# Shaping a minibinder for a putative zinc protease domain

Target, from a putative ATP-dependent zinc protease domain-containing protein: MNKKEIVGLVEKIKIIGQKEIETYALFDSGARSTSVDTRLAAKARLGPIIKTTRIKNPSLKSETRRPVVKAKIQILNRTFDTEVNIQDRSHMSFPVIVGRNILRGNFIIDPYKNHKLYKKMKK

Starting minibinder, 76 residues: NLSEEEIKLAYIVHAILHELLDEGKLSERDRKAIEKLIELMRKTTLSPDELERAMRKFGFSEELIEEVKRRAKAKQ

Predicted starting complex, target first:
């Protein structure tokens, strides 16, 4: 039986494409999927684009399409072969969102873990 | 090897191609040409020069190529 590991709201992760990039991710149970900032995806040389996904924006009552690439994401002691969507997050506090596609069955979020780092990165 | 900026442009162009399909204003010929390019992009990341050559090979009109370029510049 696989045990769930505990993560904070933020953790340092590795994004592994043709290059390996260390960054920080927000662990967000409200997000269905995992998103990576465009510049960070390019730095890791993620690609090729395998499909798009539609993302609804409830605030704007609209849909956008985001490119999807394969990526390996290392979180704590585990590496996940997964798909990520690419989004411009240059004006947001966190360059990566880890969503339920990774969280479900694998992690429990403890909001107190790393809370000082979370507050420091959050604007 | 592609630069980071060239890889970013490929992400941007891919999104634009799907936006154009979603808008539903394309002729059948233009829609099929875009779908051919999208299929090629699933196999490999293309440089900007390779993207433009592929657009011409698959039959993009000059107007469509310029529209893709215009939208790409606006997103950078």
């Amino acid at each position: 039986m696989n045990k769930k590991e505990i993560v904070g709201l933020v953790e340092k992760i590795k994004i592994i494409g043709q290059k390996e990039i260390e960054t920080y991710a927000l662990f967000d149970s409200g997000a269905r999927s995992t998103s990576v900032d465009t510049r960070l995806a390019a730095k890791a040389r993620l690609g090729p684009i395998i499909k798009t996904t539609r993302i609804k924006n409830p605030s704007l009552k609209s849909e956008t399409r985001r490119p999807v690439v394969k990526a390996k994401i290392q979180i704590l002691n585990r590496t996940f072969d997964t798909e990520v969507n690419i989004q411009d997050r240059s004006h947001m506090s966190f360059p990566v969102i880890v969503g339920r596609n990774i969280l479900r069955g694998n992690f429990i979020i403890d909001p107190y873990k790393n809370h000082k780092l979370y507050k420091k990165m959050k604007k | 090897n592609l630069s980071e900026e060239e890889i970013k442009l490929a992400y941007i162009v891919h999104a634009i191609l799907h936006e154009l399909l979603d808008e539903g204003k394309l002729s059948e010929r233009d829609r099929k040409a875009i779908e051919k390019l999208i299929e090629l992009m699933r196999k490999t990341t293309l440089s900007p020069d390779e993207l433009e050559r592929a657009m011409r090979k698959f039959g993009f009109s000059e107007e469509l190529i310029e529209e893709v370029k215009r939208r790409a510049k606006a997103k950078q």

The target site runs from a helix (Thr38 to Lys43) through a loop (Arg45 to Ile49) onto strands bearing Ile50, Thr52, Arg65 and Ile86. The binder lays its first helix along this surface, while its second helix reaches target Ile50.

All structures and outcomes here come from calculation, not from laboratory measurement. Each variant is made from, and compared with, the best design so far, called the reference.

## 1. Position 2

Binder Leu2 hydrogen-bonds through its backbone to target Arg45. What does glycine in place of Leu2 do?

The swap is predicted to be very damaging. The backbone bond survives, so the contacts do not explain the loss. Glycine may leave this end of the binder too flexible.

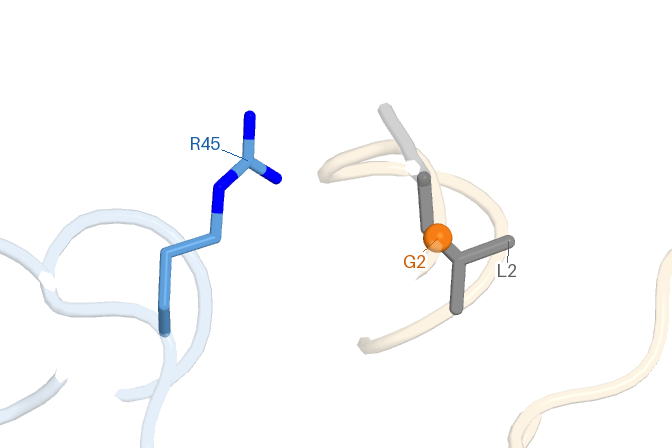
Glycine in place of Leu2 near target Arg45, with the old side chain gray, the new residue orange and the target blue. The close-ups each come from a single predicted structure, whose polar contacts are dashed; the text goes by what most predictions agree on, which may be fewer bonds.

## 2. Positions 8 and 42

Binder Lys8 lies against target Thr38, Arg39 and Ala42, while binder Arg42 touches target Ile50 and bonds to its backbone. How does a variant fare with glutamate in place of Lys8 and lysine in place of Arg42?

It is expected to be a stronger binder and becomes the reference. Glu8 keeps the same neighbors, and Lys42 touches Ile50 without the hydrogen bond. An acid plausibly suits target Arg39 better than another positive charge, though neither swap is tested alone.

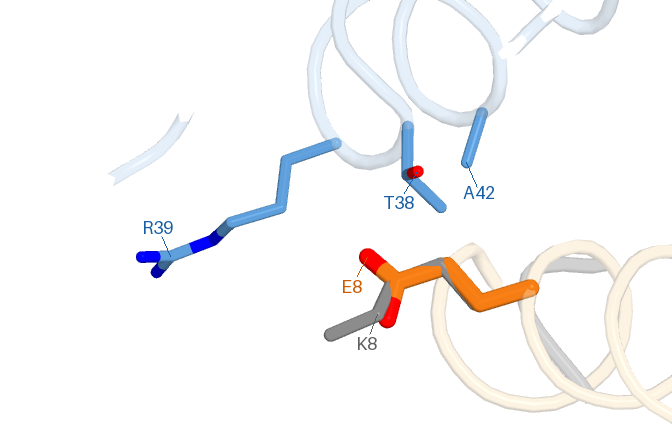
Glutamate in place of Lys8, with target Thr38, Arg39 and Ala42.

## 3. Positions 4 and 11

Binder Glu4 rests on target Ala42 and Lys43. Binder Tyr11 sits among target Ala41, Ala42, Ile49 and Ile86, hydrogen-bonding to the backbone of Ala41 and Leu46. What follows from tyrosine in place of Glu4 and serine in place of Tyr11?

The pair is predicted to be severely harmful, and the binder can no longer be placed reliably. Serine probably leaves a hydrophobic pocket empty, but the lost acid may matter too.

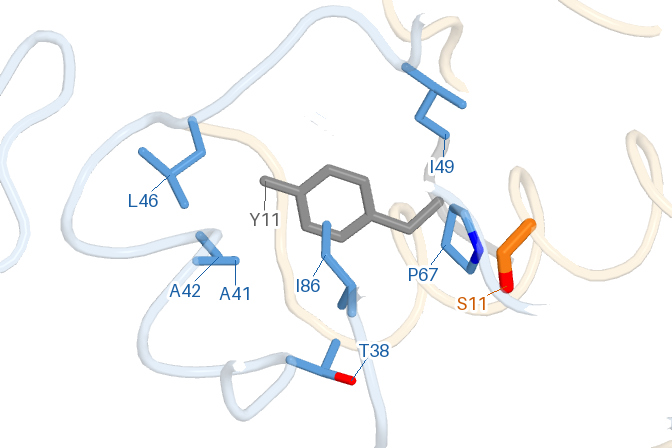
Serine in place of Tyr11, with target residues including Ala41, Leu46, Ile49 and Ile86.

## 4. Position 14

Binder His14 contacts target Ile49 and Thr52. What is the effect of tyrosine in place of His14?

This is predicted to boost binding, and the swap is carried forward. Tyr14 keeps Ile49, reaches target Pro67 and hydrogen-bonds to Thr52, as binder His18 now does too. The larger ring seems to suit this partly hydrophobic surface.

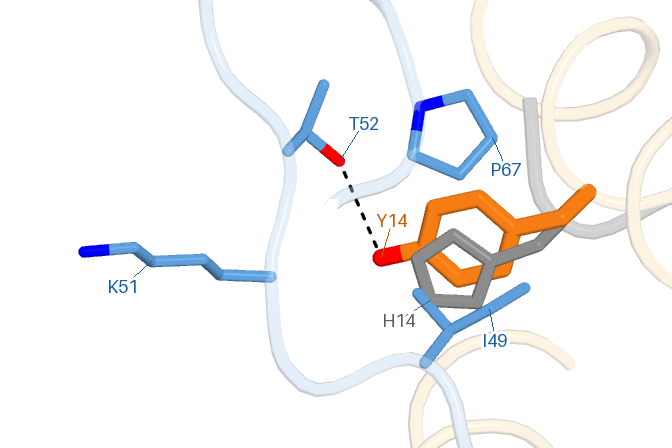
Tyrosine in place of His14, with target Ile49, Lys51, Thr52 and Pro67.

## 5. Positions 10 and 45

Binder Ala10 grazes target Ile49, and binder Thr45 brushes target Gly47 and Pro48. What comes of valine in place of Ala10 with histidine in place of Thr45?

A weaker binder is expected, so the reference stands. Val10 adds no real contact, while His45 settles against Gly47 and Pro48. The contacts offer no clear cause, although valine is less comfortable in helices than alanine.

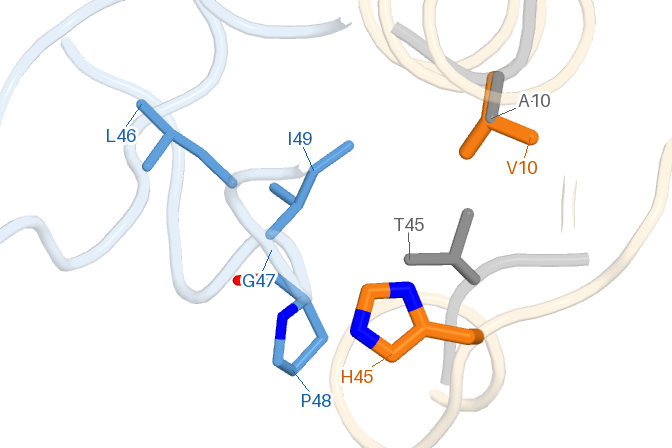
Valine in place of Ala10 and histidine in place of Thr45, with target Leu46 through Ile49.

## 6. Position 45

Binder Thr45 only skims target Gly47 and Pro48. What does histidine in place of Thr45 do alone?

It is predicted to diminish binding. His45 bonds to the backbone of target Leu46, but binder Tyr14 and His18 lose their hydrogen bonds to target Thr52. The bulkier residue may nudge the binder out of position.

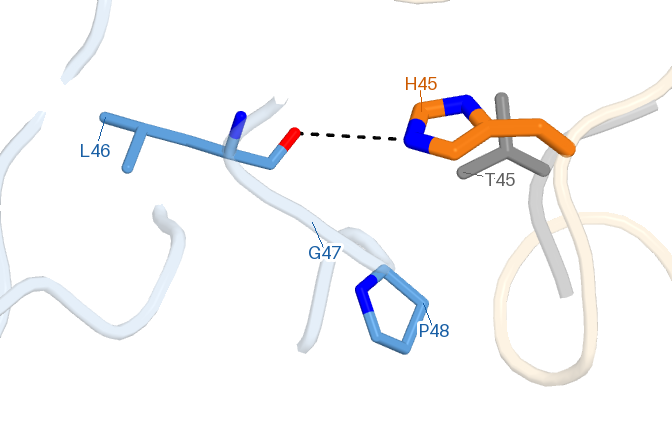
Histidine in place of Thr45, with target Leu46, Gly47 and Pro48.

## 7. Positions 1 and 45

Binder Asn1 has only a glancing contact with target Arg45, as binder Thr45 has with target Gly47 and Pro48. What happens with glutamine in place of Asn1 and histidine in place of Thr45?

The prediction is a sharp drop in binding. Gln1 leans on Arg45 and His45 bonds to the target's Leu46 backbone, while binder Tyr14 loses both Pro67 and its bond to Thr52 on the target. Gains at the edge apparently fail to repay that disturbance.

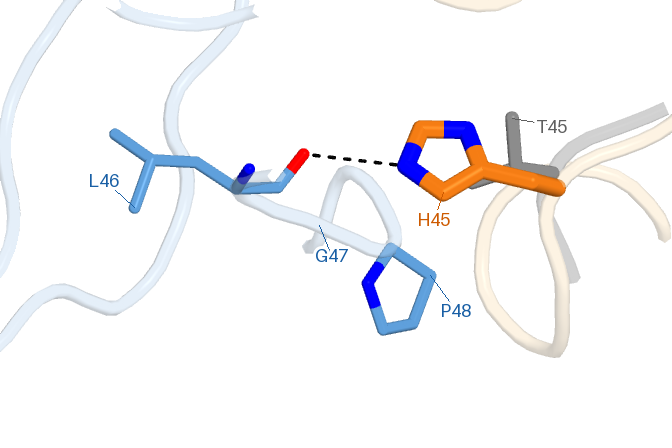
Histidine in place of Thr45, beside target Leu46, Gly47 and Pro48.

## 8. Positions 45 and 47

Binder Ser47 has no lasting contact with the target, and binder Thr45 skims target Gly47 and Pro48. How does histidine in place of Thr45 combine with alanine in place of Ser47?

Together they are predicted to be highly damaging, more so than the histidine alone. His45 again bonds to target Leu46, and binder Tyr14 again loses Pro67 and its Thr52 bond. Ala47 stays clear of the target, so any cost is probably indirect, perhaps because serine caps the binder helix that follows.

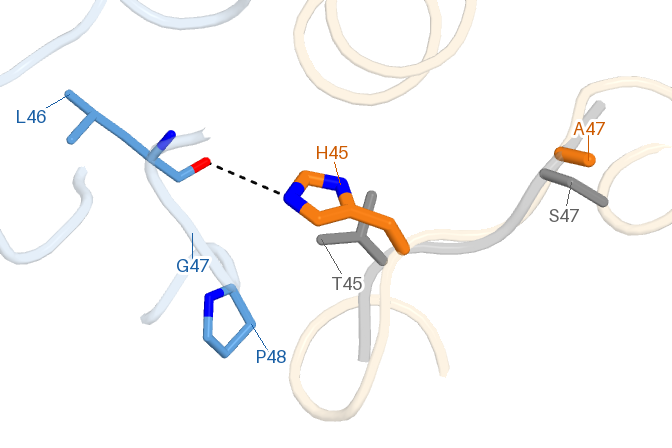
Histidine in place of Thr45 and alanine in place of Ser47, with target Leu46, Gly47 and Pro48.

## 9. Position 2

Binder Leu2 meets target Arg45 through its backbone. What about arginine in place of Leu2?

A much weaker binder is expected. The backbone bond persists, but binder Tyr14 and His18 stop hydrogen-bonding to target Thr52. Repulsion from Arg45 is possible, yet glycine also fared poorly, which points to the loss of leucine itself.

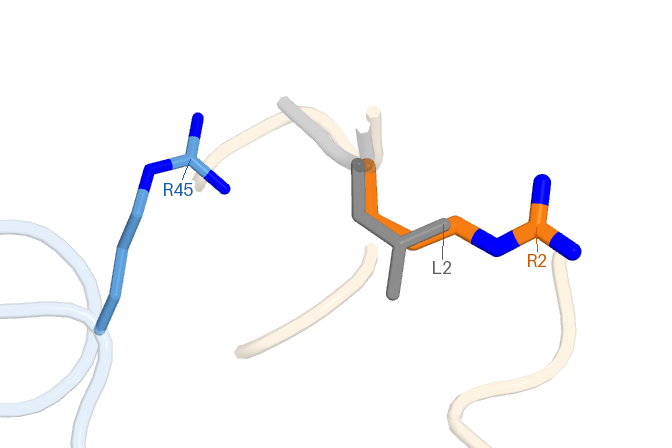
Arginine in place of Leu2, with target Arg45.

## 10. Positions 2 and 10

Binder Leu2 bonds to target Arg45, and binder Ala10 is just within reach of target Ile49. What results from methionine in place of both Leu2 and Ala10?

Binding is predicted to diminish greatly. Both positions keep their contacts, while the hydrogen bonds to target Thr52 disappear. Hydrophobicity alone may not suffice at position 2, although Met10 could share the blame.

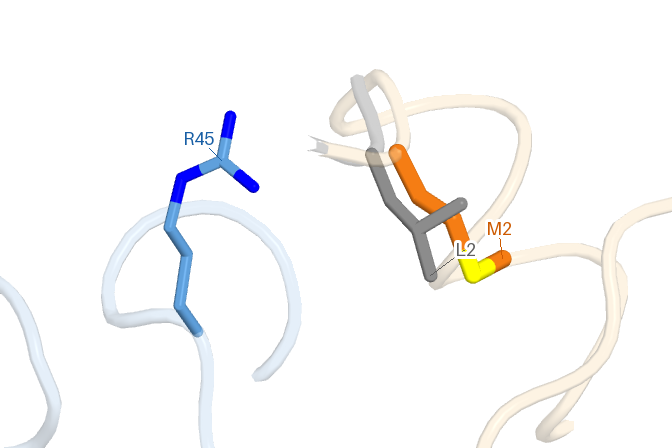
Methionine in place of Leu2, with target Arg45.

## 11. Positions 14 and 41

Binder Tyr14 touches target Ile49 and Pro67 and bonds to Thr52, while binder Met41 grazes target Pro48 and Ile49. How do phenylalanine in place of Tyr14 and aspartate in place of Met41 fare?

They are predicted to be harmful. Phe14 lies against target Ile49, Lys51 and Thr52 with no hydroxyl to offer, and binder Glu8 loses a salt bridge the reference makes with target Arg39. Asp41 puts a charge beside nonpolar residues, so either swap could be responsible.

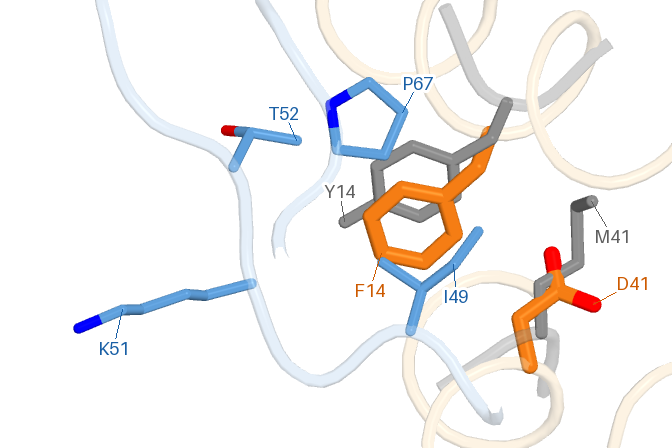
Phenylalanine in place of Tyr14 and aspartate in place of Met41, with target Ile49, Lys51, Thr52 and Pro67.

## 12. Positions 1 and 14

Binder Asn1 brushes target Arg45, and binder Tyr14 engages target Ile49, Thr52 and Pro67. What do glutamine in place of Asn1 and alanine in place of Tyr14 do?

The combination is predicted to be advantageous and becomes the reference. Gln1 hydrogen-bonds to Arg45, and Ala14 retains only Ile49. Binder Glu4 and Glu8 now rest on target Ala42, and binder Ala15 on target Arg65, although the Glu8 salt bridge is lost. A small residue may let the helix seat differently, but the credit cannot be divided between the swaps.

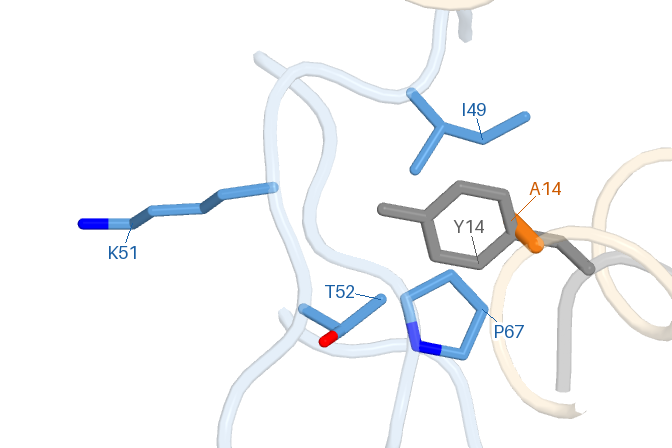
Alanine in place of Tyr14, with target Ile49, Lys51, Thr52 and Pro67.

## 13. Positions 4 and 41

Binder Glu4 touches target Ala42 and forms a salt bridge with Lys43, while binder Met41 skims target Pro48 and Ile49. What follows from histidine in place of Glu4 and tryptophan in place of Met41?

This variant is expected to be a weaker binder. His4 keeps its neighbors but loses the salt bridge, and Trp41 gains nothing for its size. The missing charge pair is a likely cause, though it is not isolated.

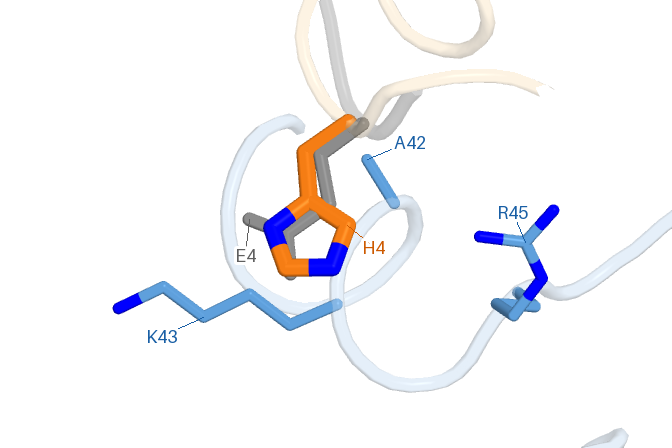
Histidine in place of Glu4, with target Ala42, Lys43 and Arg45.

## 14. Positions 1 and 42

Binder Gln1 bonds to target Arg45, and binder Lys42 rests on target Ile50. What is the effect of threonine in place of Gln1 and arginine in place of Lys42?

The swaps are predicted to be harmless but bring no gain, so the reference stays. Thr1 gives up the Arg45 bond, while Arg42 restores the bond to the Ile50 backbone. These changes may cancel, or both may matter little.

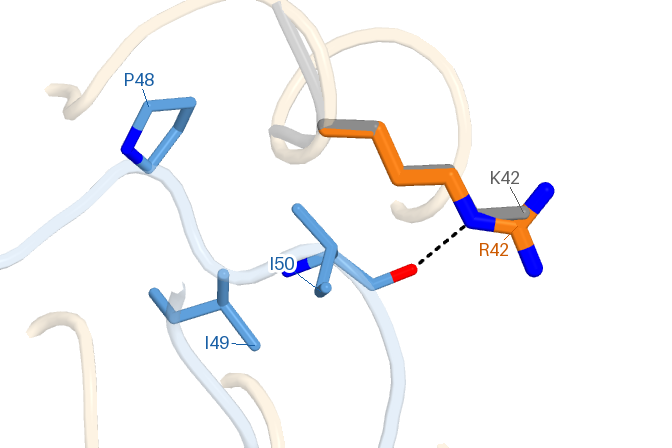
Arginine in place of Lys42, with target Pro48, Ile49 and Ile50.

## 15. Position 45

Binder Thr45 still brushes target Gly47 and Pro48. How does histidine in place of Thr45 fare in the reference that carries Ala14?

It is again predicted to be damaging. His45 touches Gly47 and bonds to the target's Leu46 backbone, with no contacts lost elsewhere. Disturbing Tyr14 therefore cannot be the whole explanation, and the binder's own loop may simply prefer threonine.

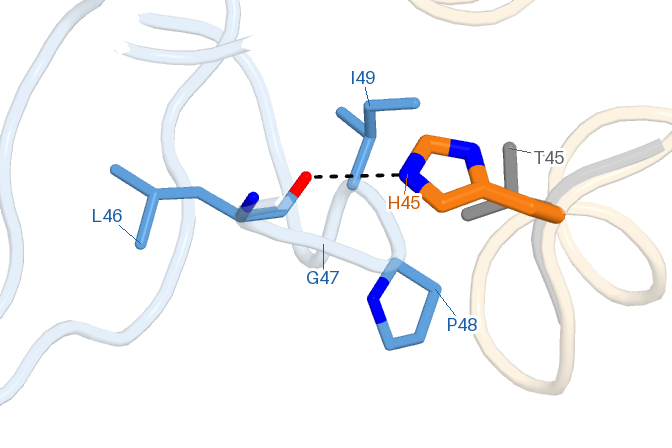
Histidine in place of Thr45, with target Leu46 through Ile49.

## 16. Positions 8 and 15

Binder Glu8 lies against target Thr38, Arg39 and Ala42, and binder Ala15 against target Arg65. What comes of leucine in place of Glu8 and lysine in place of Ala15?

Predicted binding falls. Both new residues keep those neighbors, and binder Glu5 pairs with Arg39. However, binder Glu4 loses its salt bridge to target Lys43, and binder Glu19 its bond to the Arg65 backbone. Removing an acid and adding a base probably suits this positive surface poorly.

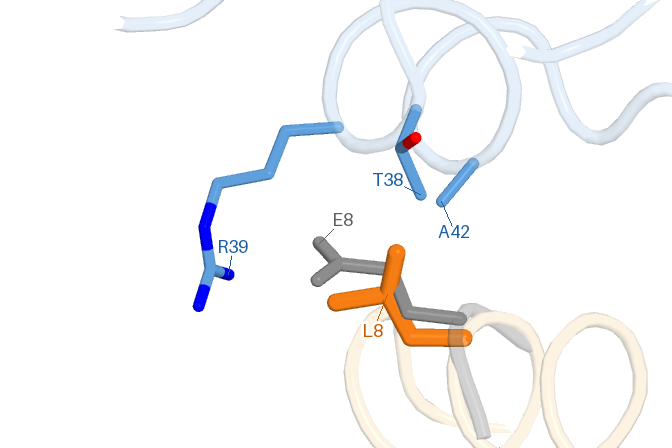
Leucine in place of Glu8, with target Thr38, Arg39 and Ala42.

## 17. Positions 4 and 11

Binder Glu4 pairs with target Lys43, and binder Tyr11 fills its pocket while bonding to the backbone of target Ala41 and Leu46. What happens with arginine in place of Glu4 and phenylalanine in place of Tyr11?

The variant is predicted to be far weaker. Arg4 loses Lys43, and Phe11 occupies the pocket without the hydrogen bonds. Binder Ala15 and Glu19 also lose contacts with target Arg65. Charge repulsion and the missing hydroxyl are both plausible causes.

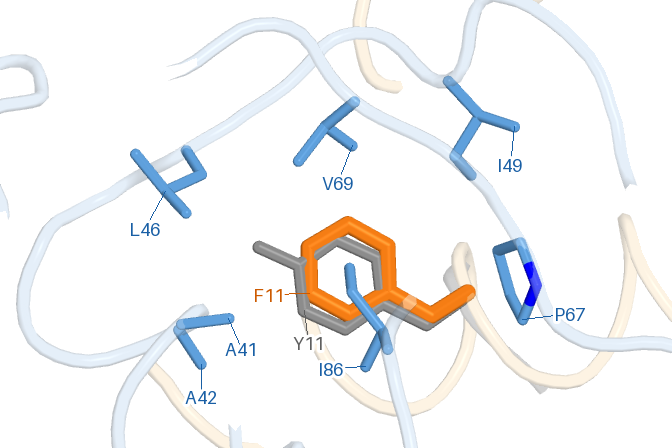
Phenylalanine in place of Tyr11, with target residues including Ala41, Leu46, Ile49 and Ile86.

## 18. Positions 11 and 18

Binder Tyr11 sits in that same pocket, while binder His18 touches target Arg65 and bonds to Thr52. How do tryptophan in place of Tyr11 and serine in place of His18 fare?

They are predicted to be tolerated, leaving the reference unchanged. Ser18 preserves the histidine's contacts. Trp11 gives up the backbone bonds and target Ile49 but reaches Pro67 and Val69, while binder Met41 and Lys42 close in on Ile49. Broader nonpolar contact may compensate for the lost bonds.

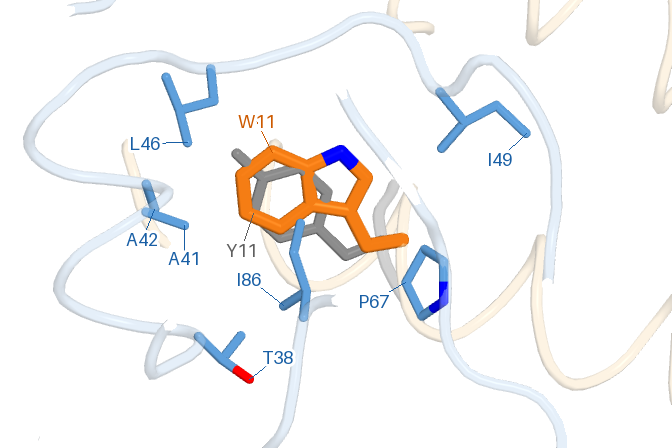
Tryptophan in place of Tyr11, with target residues including Ala41, Leu46, Pro67 and Ile86.

## 19. Positions 2 and 41

Binder Leu2 bonds to target Arg45, and binder Met41 grazes target Pro48 and Ile49. What results from isoleucine in place of Leu2 and phenylalanine in place of Met41?

Predicted binding is essentially unchanged, and neither swap is kept. Ile2 holds the backbone bond, and Phe41 settles on Ile49. Isoleucine may preserve a branched, nonpolar shape that glycine, arginine and methionine lack.

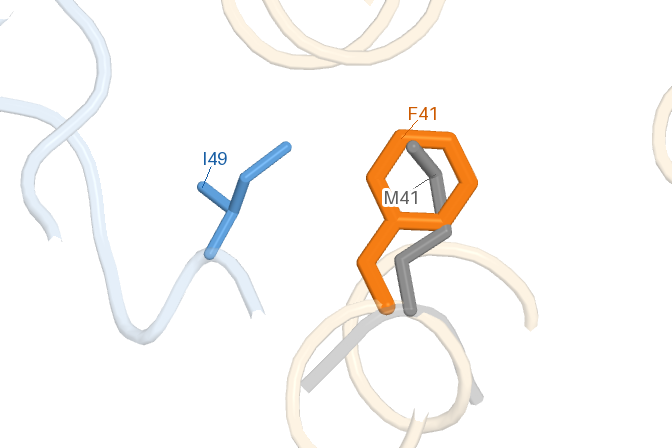
Phenylalanine in place of Met41, with target Ile49.

## What the target wants

The best design is variant 12, which carries Gln1, Glu8, Ala14 and Lys42. It has a confidently modelled interface and is expected to be a much stronger binder than the starting design.

Its sequence: QLSEEEIELAYIVAAILHELLDEGKLSERDRKAIEKLIELMKKTTLSPDELERAMRKFGFSEELIEEVKRRAKAKQ

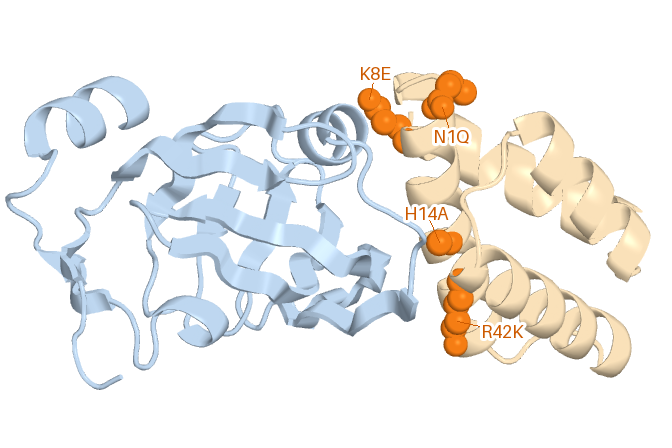
The final complex, with the target pale blue, the binder pale orange and side chains that differ from the start as orange spheres.

The predictions favor a large aromatic residue at binder position 11, in the pocket formed by target Ala41, Ala42, Leu46, Ile49 and Ile86. Tyrosine adds hydrogen bonds to the target backbone, and tryptophan appears workable. Binder Ile7 lies nearby on target Ala42 and Arg45.

They also favor acids along the first helix, facing the target's positive charges: binder Glu4 at Lys43, Glu8 near Arg39, and the untested Glu19 and Asp22 at Arg65, with Asp22 also reaching Arg54. Binder position 18 offers target Thr52 a hydrogen bond from histidine or serine. Position 14 does well with tyrosine, or with alanine alongside Gln1. Position 2 prefers leucine or isoleucine, and position 42 accepts lysine or arginine.

The predictions argue against glycine or arginine at binder position 2 and histidine at 45. Less certainly, because these swaps came in pairs, they argue against removing the acids at 4 and 8, shrinking 11, enlarging 10, putting a charge at 15 or 41, or replacing Ser47.